# Antibody Fv mutations against a Campylobacterota TRX domain protein

The target is the spermatogenesis-associated protein 20-like TRX domain-containing protein from Campylobacterota.

Target sequence: MKFILMLFLLSEMIFGAELKWPCDYSKALLTAKKEHKLVYVLIVSDTCRWCEKFENTTLQNKKIKERVNQEFVTVLLSRDRHFIPKGFKVSPVPRHYFVDAEGNILYSSLGYRDEELFDSFMDNAQENYIKLKDQNDETSTNK

Starting Fv, numbered sequentially along each chain: VH: QITLKESGPTLVKPTQTLTLTCTFSGFSFSTVDVEVSWIRQPPGKALEWLALIDLFDDKKNNPSLKSRLTVTKDTSKNQVVLTMTNMDPVDTATYYCARSDDSNYFDYWGQGTLVTVSS VL: DIQMTQSPSSLSTSVGDRVTITCRASQGIDNDLAWYQQKPGKAPKLLIYEASNLQSGVASRFSGSGSGTDFTFTISSLQPEDVATYFCQQIYDQVLTFGQGTKLEIK

Predicted starting complex, target first:
Amino acid sequence: MKFILMLFLLSEMIFGAELKWPCDYSKALLTAKKEHKLVYVLIVSDTCRWCEKFENTTLQNKKIKERVNQEFVTVLLSRDRHFIPKGFKVSPVPRHYFVDAEGNILYSSLGYRDEELFDSFMDNAQENYIKLKDQNDETSTNK
Amino acid sequence: QITLKESGPTLVKPTQTLTLTCTFSGFSFSTVDVEVSWIRQPPGKALEWLALIDLFDDKKNNPSLKSRLTVTKDTSKNQVVLTMTNMDPVDTATYYCARSDDSNYFDYWGQGTLVTVSS
Amino acid sequence: DIQMTQSPSSLSTSVGDRVTITCRASQGIDNDLAWYQQKPGKAPKLLIYEASNLQSGVASRFSGSGSGTDFTFTISSLQPEDVATYFCQQIYDQVLTFGQGTKLEIK
């Protein structure tokens, strides 16, 4: 246990570290509220080749990595190891969910996506967030 | 009750474009869990999944047919539309639309429509 | 793509007999497997999901088991209305694939 944790920390110091996102969705929502961000949830399986490809290609692109971390609190959930909140599909994987700080799903997608498509998903989530806020304002006004 | 029904031409010529409409009732694209797929079955052969679409117009196509398939929806009419280009006699099959919910298992199917591609 | 291979391709047996059909995946798919029944000229009907869970409204004589690559579908006591083709489907991979089917007949 201690030895495994020590190796993990050394790996990070060598800068060969893999994607290391939190796995606590409830905490991610609280962080998103505090930081005024949205949440990106990536759902994977430990043996998923398409998940591995996405993590090792699309999410390693400099512009994608910078944007996703700037605009979203990121969460990686393994259906094999982590609690998956109700309302999220766990098969097939990978699955992409974009949520606001209150847990409303703004956009979702199935499967491996390249940089261009994934970038467009972040656009879609932001646009749908704006639409949701505008609809809520209109509903309140028309009461 | 939940129903789906396929409609469109039953006979097309090689190279033509096929357009099929799935009209459904008893459910809607109200949550991200709901997905509608197109699936085909050549006579006496295995089922082949073609494409799906969800609440947000997220689409996934079978890569073996990716350049030939377009799937769209009209939520106001409870319809999902499949367009398949450059039809060939090997595309002769019964075409189904089917629903999945919080799992990706197909719990409701249309009756299917046989499309014959004759040269 | 993940290939799903069923055995046998056809089976003829008697009312009351136990029926066993197998499905093998070309790679591990955890328990992401369904079994469907298809009667001639009809759409498929979902019987078993997540390898072993009985769909609502499905008779208890149907069951499924297995995980990883090897899966089994069982009819504990064959009934006349069970004449159909049975097939498995995986939903582990983003390209969904089906088994070729097993035609079940009574004789």

All structures and binding effects described here are computed, not measured.

## Heavy-chain D58E

With heavy-chain D58E, the modelled complex seems more loosely bound, so the starting Fv remains the working design. In CDR-H2, D58 hydrogen-bonds to target S109 and the L110 backbone and forms a salt bridge with R113. Glutamate keeps the charge but holds no stable contact, suggesting that its extra methylene spoils the fit.

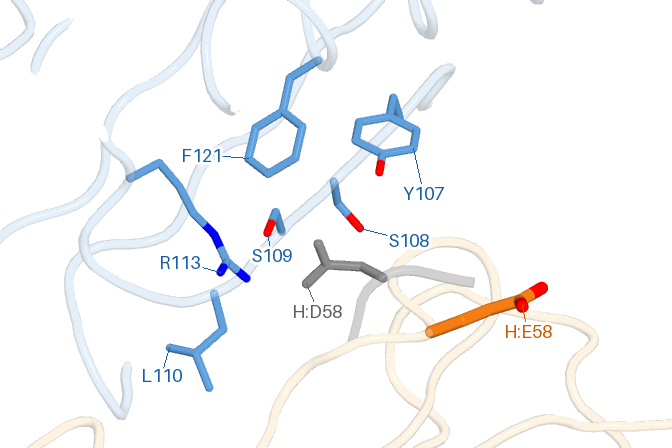
Heavy-chain D58E, with the old side chain gray, the new one orange and target residues, including S109, L110 and R113, blue. The close-ups each come from a single predicted structure, whose polar contacts are dashed; only those that persist from model to model count as bonds in the text.

## Heavy-chain K60L/N104S

Heavy-chain K60L/N104S is a predicted winner for binding, and both mutations enter the working design. In CDR-H2, leucine gives up lysine's hydrogen bond to the target Y112 backbone, but rests against target L110 and removes a positive charge near R113. In CDR-H3, serine keeps asparagine's bond to the target S91 backbone while losing its contacts with K89 and P92. Added hydrophobic contact and reduced repulsion could explain the gain, although neither mutation is tested alone.

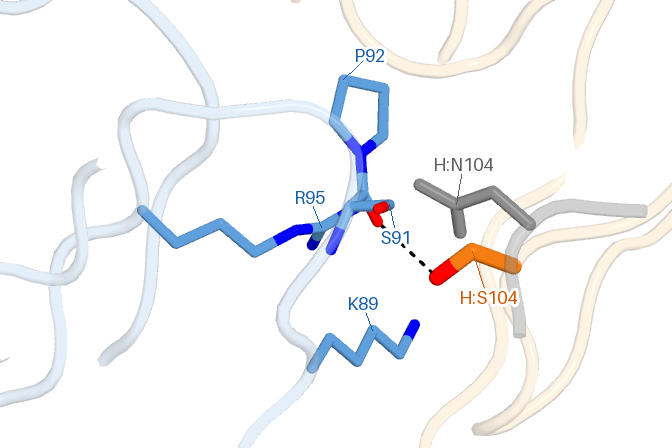
Heavy-chain N104S beside target K89, S91, P92 and R95.

## Light-chain D30A

The light-chain D30A candidate is predicted to bind about as strongly as the working design and is not adopted. In CDR-L1, D30 forms a salt bridge with target R79 but also lies near the like-charged D80. Alanine only grazes R79, so the lost attraction and the relieved repulsion may cancel.

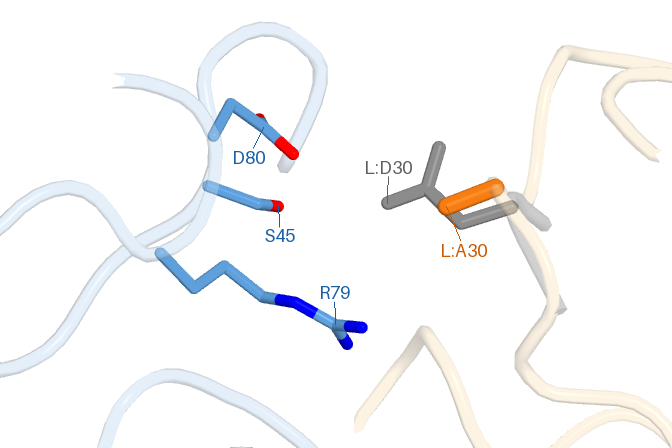
Light-chain D30A with target S45, R79 and D80.

## Heavy-chain D33G/L60K

For heavy-chain D33G/L60K, predicted binding worsens, and the pair is dropped. Glycine in CDR-H1 makes a backbone hydrogen bond to target K89, which aspartate scarcely reaches. The restored lysine trades packing against target L110 for a bond to the Y112 backbone and again sits near R113. Renewed repulsion is a plausible cause, but a cost from the more flexible glycine cannot be excluded.

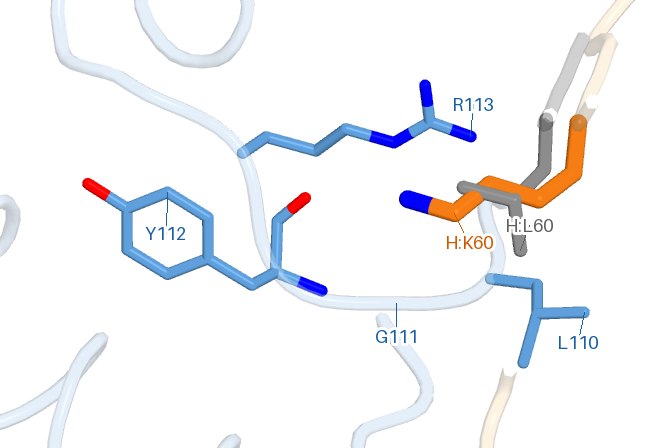
Heavy-chain L60K beside target L110, Y112 and R113.

## Heavy-chain F29L

The computed effect of heavy-chain F29L is roughly neutral for binding, and F29 stays. Neither side chain at this CDR-H1 position engages the target steadily. Contacts shift elsewhere without evident net benefit: heavy-chain D58, for example, loses its bonds to target L110 and R113 while gaining contact with F121.

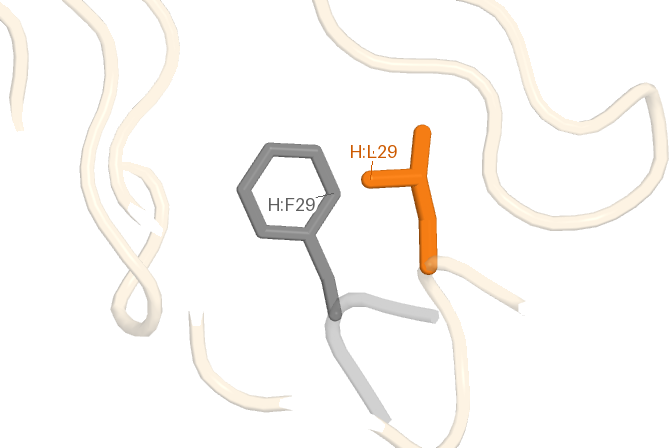
Heavy-chain F29L, with the old binder laid onto the new pose and no target residue near enough to draw.

## Heavy-chain L60Q/light-chain Y92D

With heavy-chain L60Q/light-chain Y92D, the modelled complex seems far more loosely bound, and neither mutation is kept. Glutamine replaces leucine's nonpolar contact with hydrogen bonds to target R113 and the L110 backbone. In CDR-L3, Y92 hydrogen-bonds to target S45 and T47, lies against S45 and R79, and pairs backbone to backbone with V93. Aspartate offers only a salt bridge to R79. The new polar contacts appear to be poor compensation, though the loss cannot be divided between the two sites.

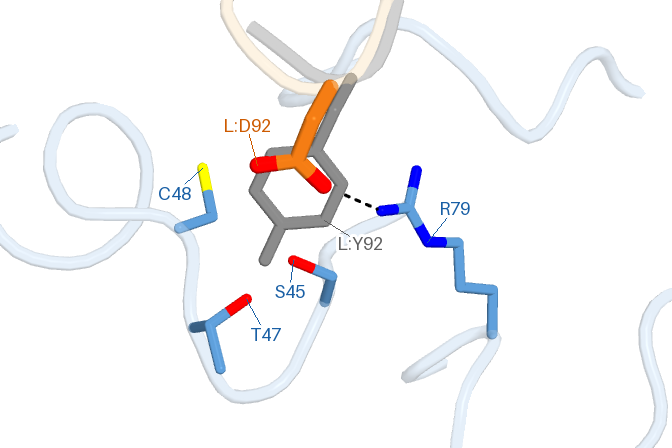
Light-chain Y92D with target S45, T47, C48 and R79.

## Light-chain N31S

Light-chain N31S can be called neutral for predicted binding, leaving the working design unchanged. Neither asparagine nor serine makes a lasting target contact from this CDR-L1 position, consistent with the lack of effect.

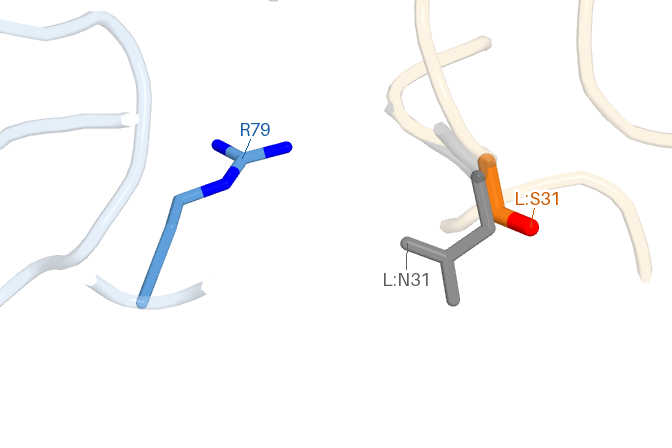
Light-chain N31S near target R79.

## Heavy-chain D58R

The heavy-chain D58R candidate is predicted to bind much less strongly than the working design and is rejected. Arginine keeps a hydrogen bond to target Y107 and reaches F121, but forfeits aspartate's bonds to S109, the L110 backbone and R113. Taken with D58E, this suggests that the site needs a short acidic side chain, with a positive charge near target R113 probably adding to the penalty.

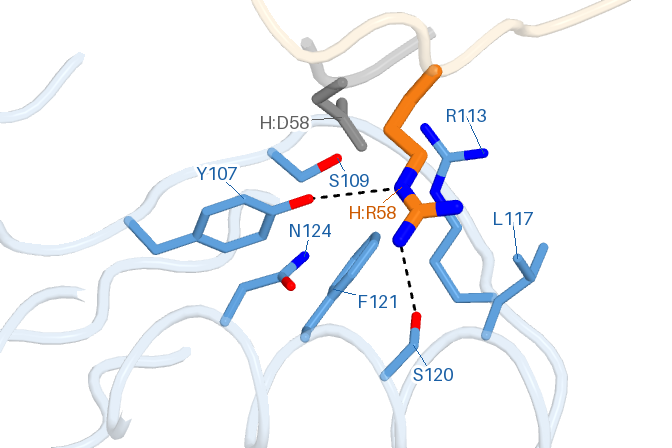
Heavy-chain D58R among target residues including Y107, S109, R113 and F121.

## Heavy-chain D54N

For heavy-chain D54N, predicted binding improves, and the mutation joins the working design. Aspartate at this CDR-H2 position only brushes target S108, whereas asparagine hydrogen-bonds to both its side chain and its backbone. The amide is almost the same size as the carboxylate, but it can donate hydrogen bonds and costs less to remove from water, which probably accounts for the gain.

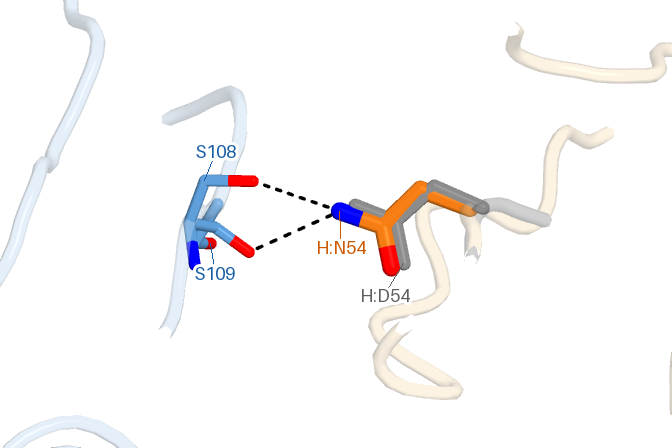
Heavy-chain D54N beside target S108 and S109.

## Light-chain Q94D

The computed effect of light-chain Q94D is strongly unfavorable for binding, so Q94 is retained. This CDR-L3 glutamine lies against target W50 and G111 and hydrogen-bonds to the Y112 backbone. The candidate cannot be placed reliably on the target, so its contacts are unknown. A shorter, charged side chain may suit this aromatic and backbone surface poorly.

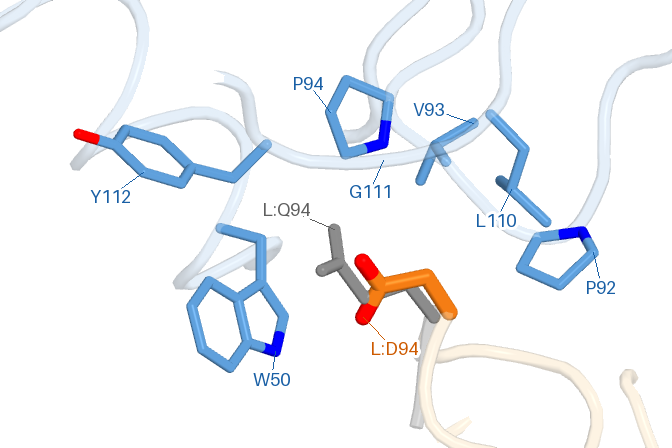
Light-chain Q94D laid onto the earlier design's pose, near target W50, G111 and Y112.

## Heavy-chain N54D/L55A

With heavy-chain N54D/L55A, the modelled complex seems less tightly bound, and the pair is discarded. Returning to aspartate removes the hydrogen bonds to target S108, while neighboring position 55 has no persistent target contact as leucine or alanine. The result agrees with the isolated benefit of N54, although alanine may also affect the CDR-H2 loop.

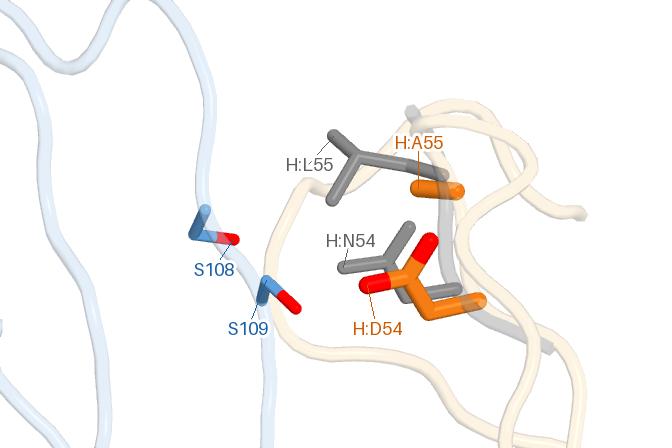
Heavy-chain N54D/L55A with target S108 and S109.

## Heavy-chain S104E

Heavy-chain S104E counts as a predicted loss for binding, and S104 stays. In the working design, serine hydrogen-bonds to target R95 and the S91 backbone. Glutamate forms salt bridges with K89 and R95 and touches P92, but gives up the S91 bond. One possible explanation is that heavy-chain E35 already pairs with both basic residues, so another carboxylate adds too little to repay its desolvation.

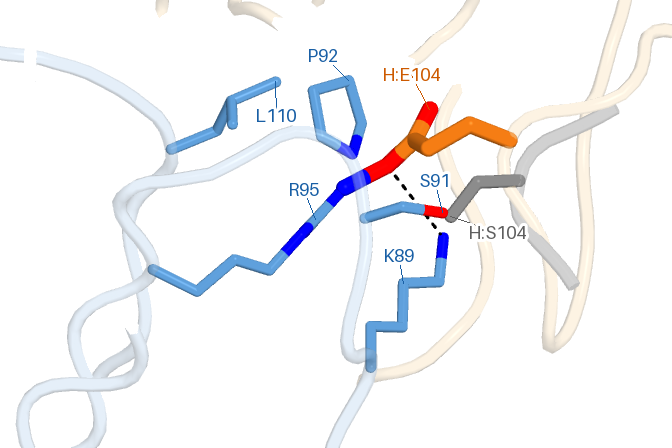
Heavy-chain S104E beside target K89, S91, P92 and R95.

## Heavy-chain L55I

The heavy-chain L55I candidate is expected to bind about as strongly as the working design and is not carried forward. Neither isomer holds a target contact from this CDR-H2 position. Nearby heavy-chain D58 loses its bond to the target L110 backbone at no apparent cost.

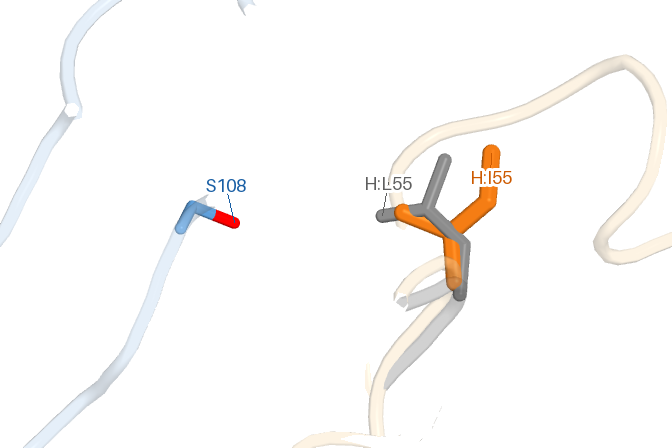
Heavy-chain L55I near target S108.

## Light-chain Q94Y

For light-chain Q94Y, predicted binding holds, and the working design keeps glutamine. Tyrosine preserves the contacts with target W50 and G111, extends onto L110 and Y112, and gains a main-chain hydrogen bond with V93. It loses glutamine's bond to the Y112 backbone, which may offset the added packing. The site seems to accept larger neutral residues more readily than aspartate.

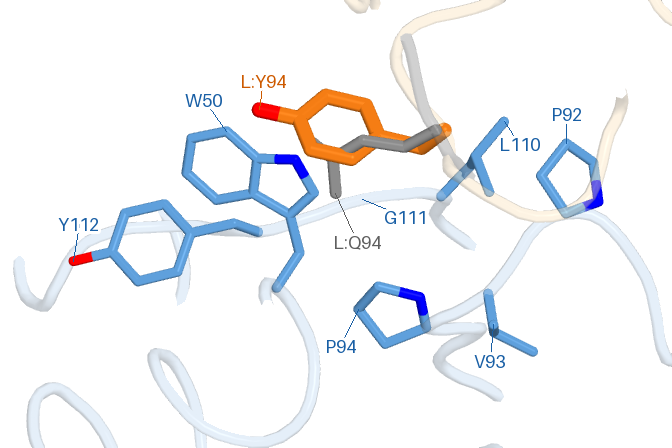
Light-chain Q94Y with target W50, V93, L110, G111 and Y112.

## Heavy-chain F56W/light-chain D93M

The computed effect of heavy-chain F56W/light-chain D93M is strongly unfavorable for binding, and both are dropped. In CDR-H2, tryptophan covers the same target stretch as phenylalanine, I105 through S108. In CDR-L3, methionine exchanges aspartate's salt bridge to target R49 and hydrogen bond to W50 for packing against C48, W50 and V93. The lost polar bonds, the bulkier ring or both could be responsible.

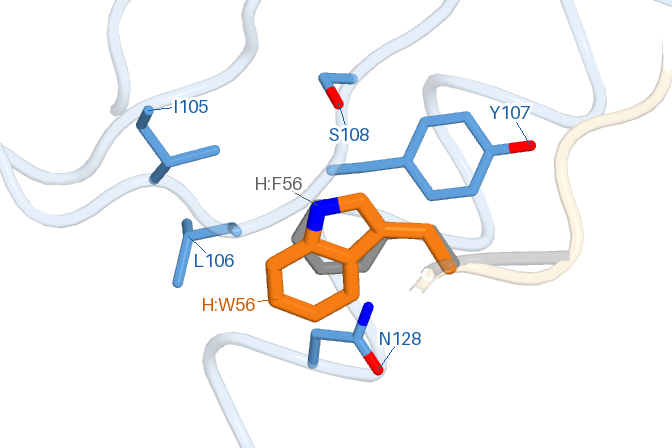
Heavy-chain F56W beside target I105, L106, Y107, S108 and N128.

## Light-chain Y92Q

Light-chain Y92Q is a predicted loser for binding, so Y92 remains. Glutamine hydrogen-bonds to target R79 but reproduces neither tyrosine's packing nor its bonds to S45, T47 and V93. As with the aspartate tried here earlier, a polar link to R79 appears insufficient to replace the ring and its hydroxyl.

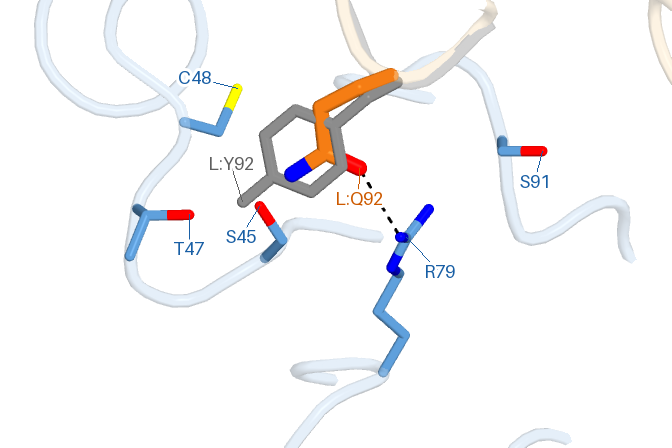
Light-chain Y92Q with target S45, T47 and R79.

## Heavy-chain L60W/light-chain N31D

The heavy-chain L60W/light-chain N31D candidate is predicted to bind less strongly than the working design and is set aside. Tryptophan meets target L110 as leucine does, and light-chain position 31 still has no stable contact. Elsewhere, heavy-chain S104 loses its bond to target R95, and light-chain I91 its bond to target S91. The local contacts do not explain the decline, though added bulk or charge may shift the interface.

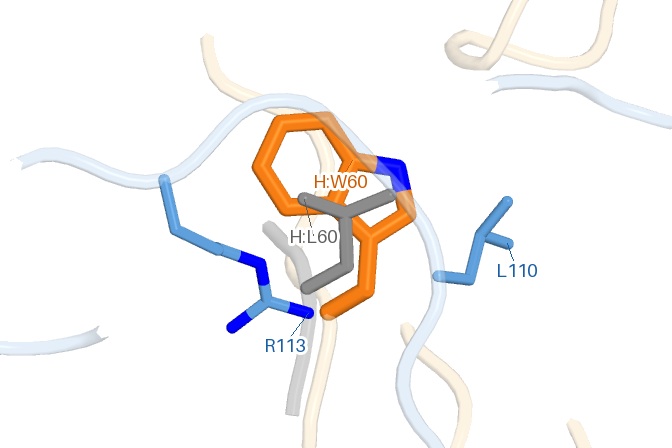
Heavy-chain L60W beside target L110 and R113.

## Heavy-chain D54N/K60L/N104S

The best design overall carries heavy-chain D54N/K60L/N104S with an unchanged light chain. It is predicted to bind far better than the starting Fv, and its interface is modelled with confidence.

Final sequence: VH: QITLKESGPTLVKPTQTLTLTCTFSGFSFSTVDVEVSWIRQPPGKALEWLALINLFDDKLNNPSLKSRLTVTKDTSKNQVVLTMTNMDPVDTATYYCARSDDSSYFDYWGQGTLVTVSS VL: DIQMTQSPSSLSTSVGDRVTITCRASQGIDNDLAWYQQKPGKAPKLLIYEASNLQSGVASRFSGSGSGTDFTFTISSLQPEDVATYFCQQIYDQVLTFGQGTKLEIK

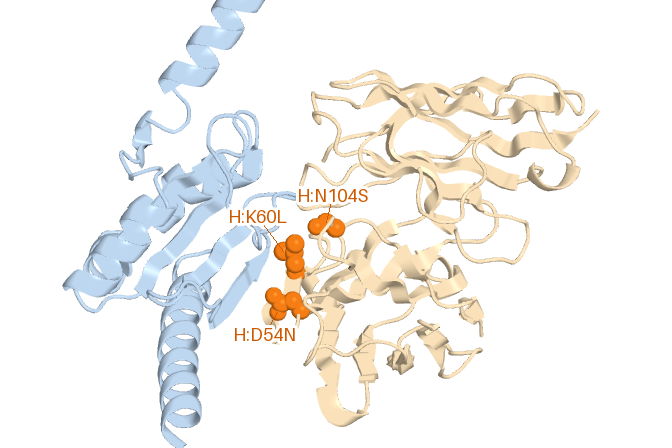
The whole final complex, with the target pale blue, the binder pale orange and the side chains of heavy-chain D54N/K60L/N104S as orange spheres.

## What the predictions favor

Along the target segment from I105 to R113, the predictions favor a closely fitted CDR-H2. The clearest heavy-chain preferences are a neutral amide at N54, facing target S108, and a short acid at D58, facing target S109 and R113. Aromatic F56 and aliphatic L60 supply the heavy chain's packing, although the evidence for both comes from paired mutations. Near target K89 and R95, heavy-chain E35 provides the salt bridges, and a small polar serine is preferred to another acid at heavy-chain position 104.

On the light chain, the favored residues are tyrosine at position 92, against target S45, T47 and R79, and a sizeable neutral residue, glutamine or tyrosine, at position 94, against target W50. Acidic light-chain D32 and D93 pair with target R79 and R49, respectively, though neither is tested alone.

The predictions argue against lengthening heavy-chain D58 or reversing its charge, removing the ring of light-chain Y92, and placing aspartate at heavy-chain position 54 or light-chain position 94. A new salt bridge is not enough to improve predicted binding here when it displaces well-placed hydrogen bonds or packing.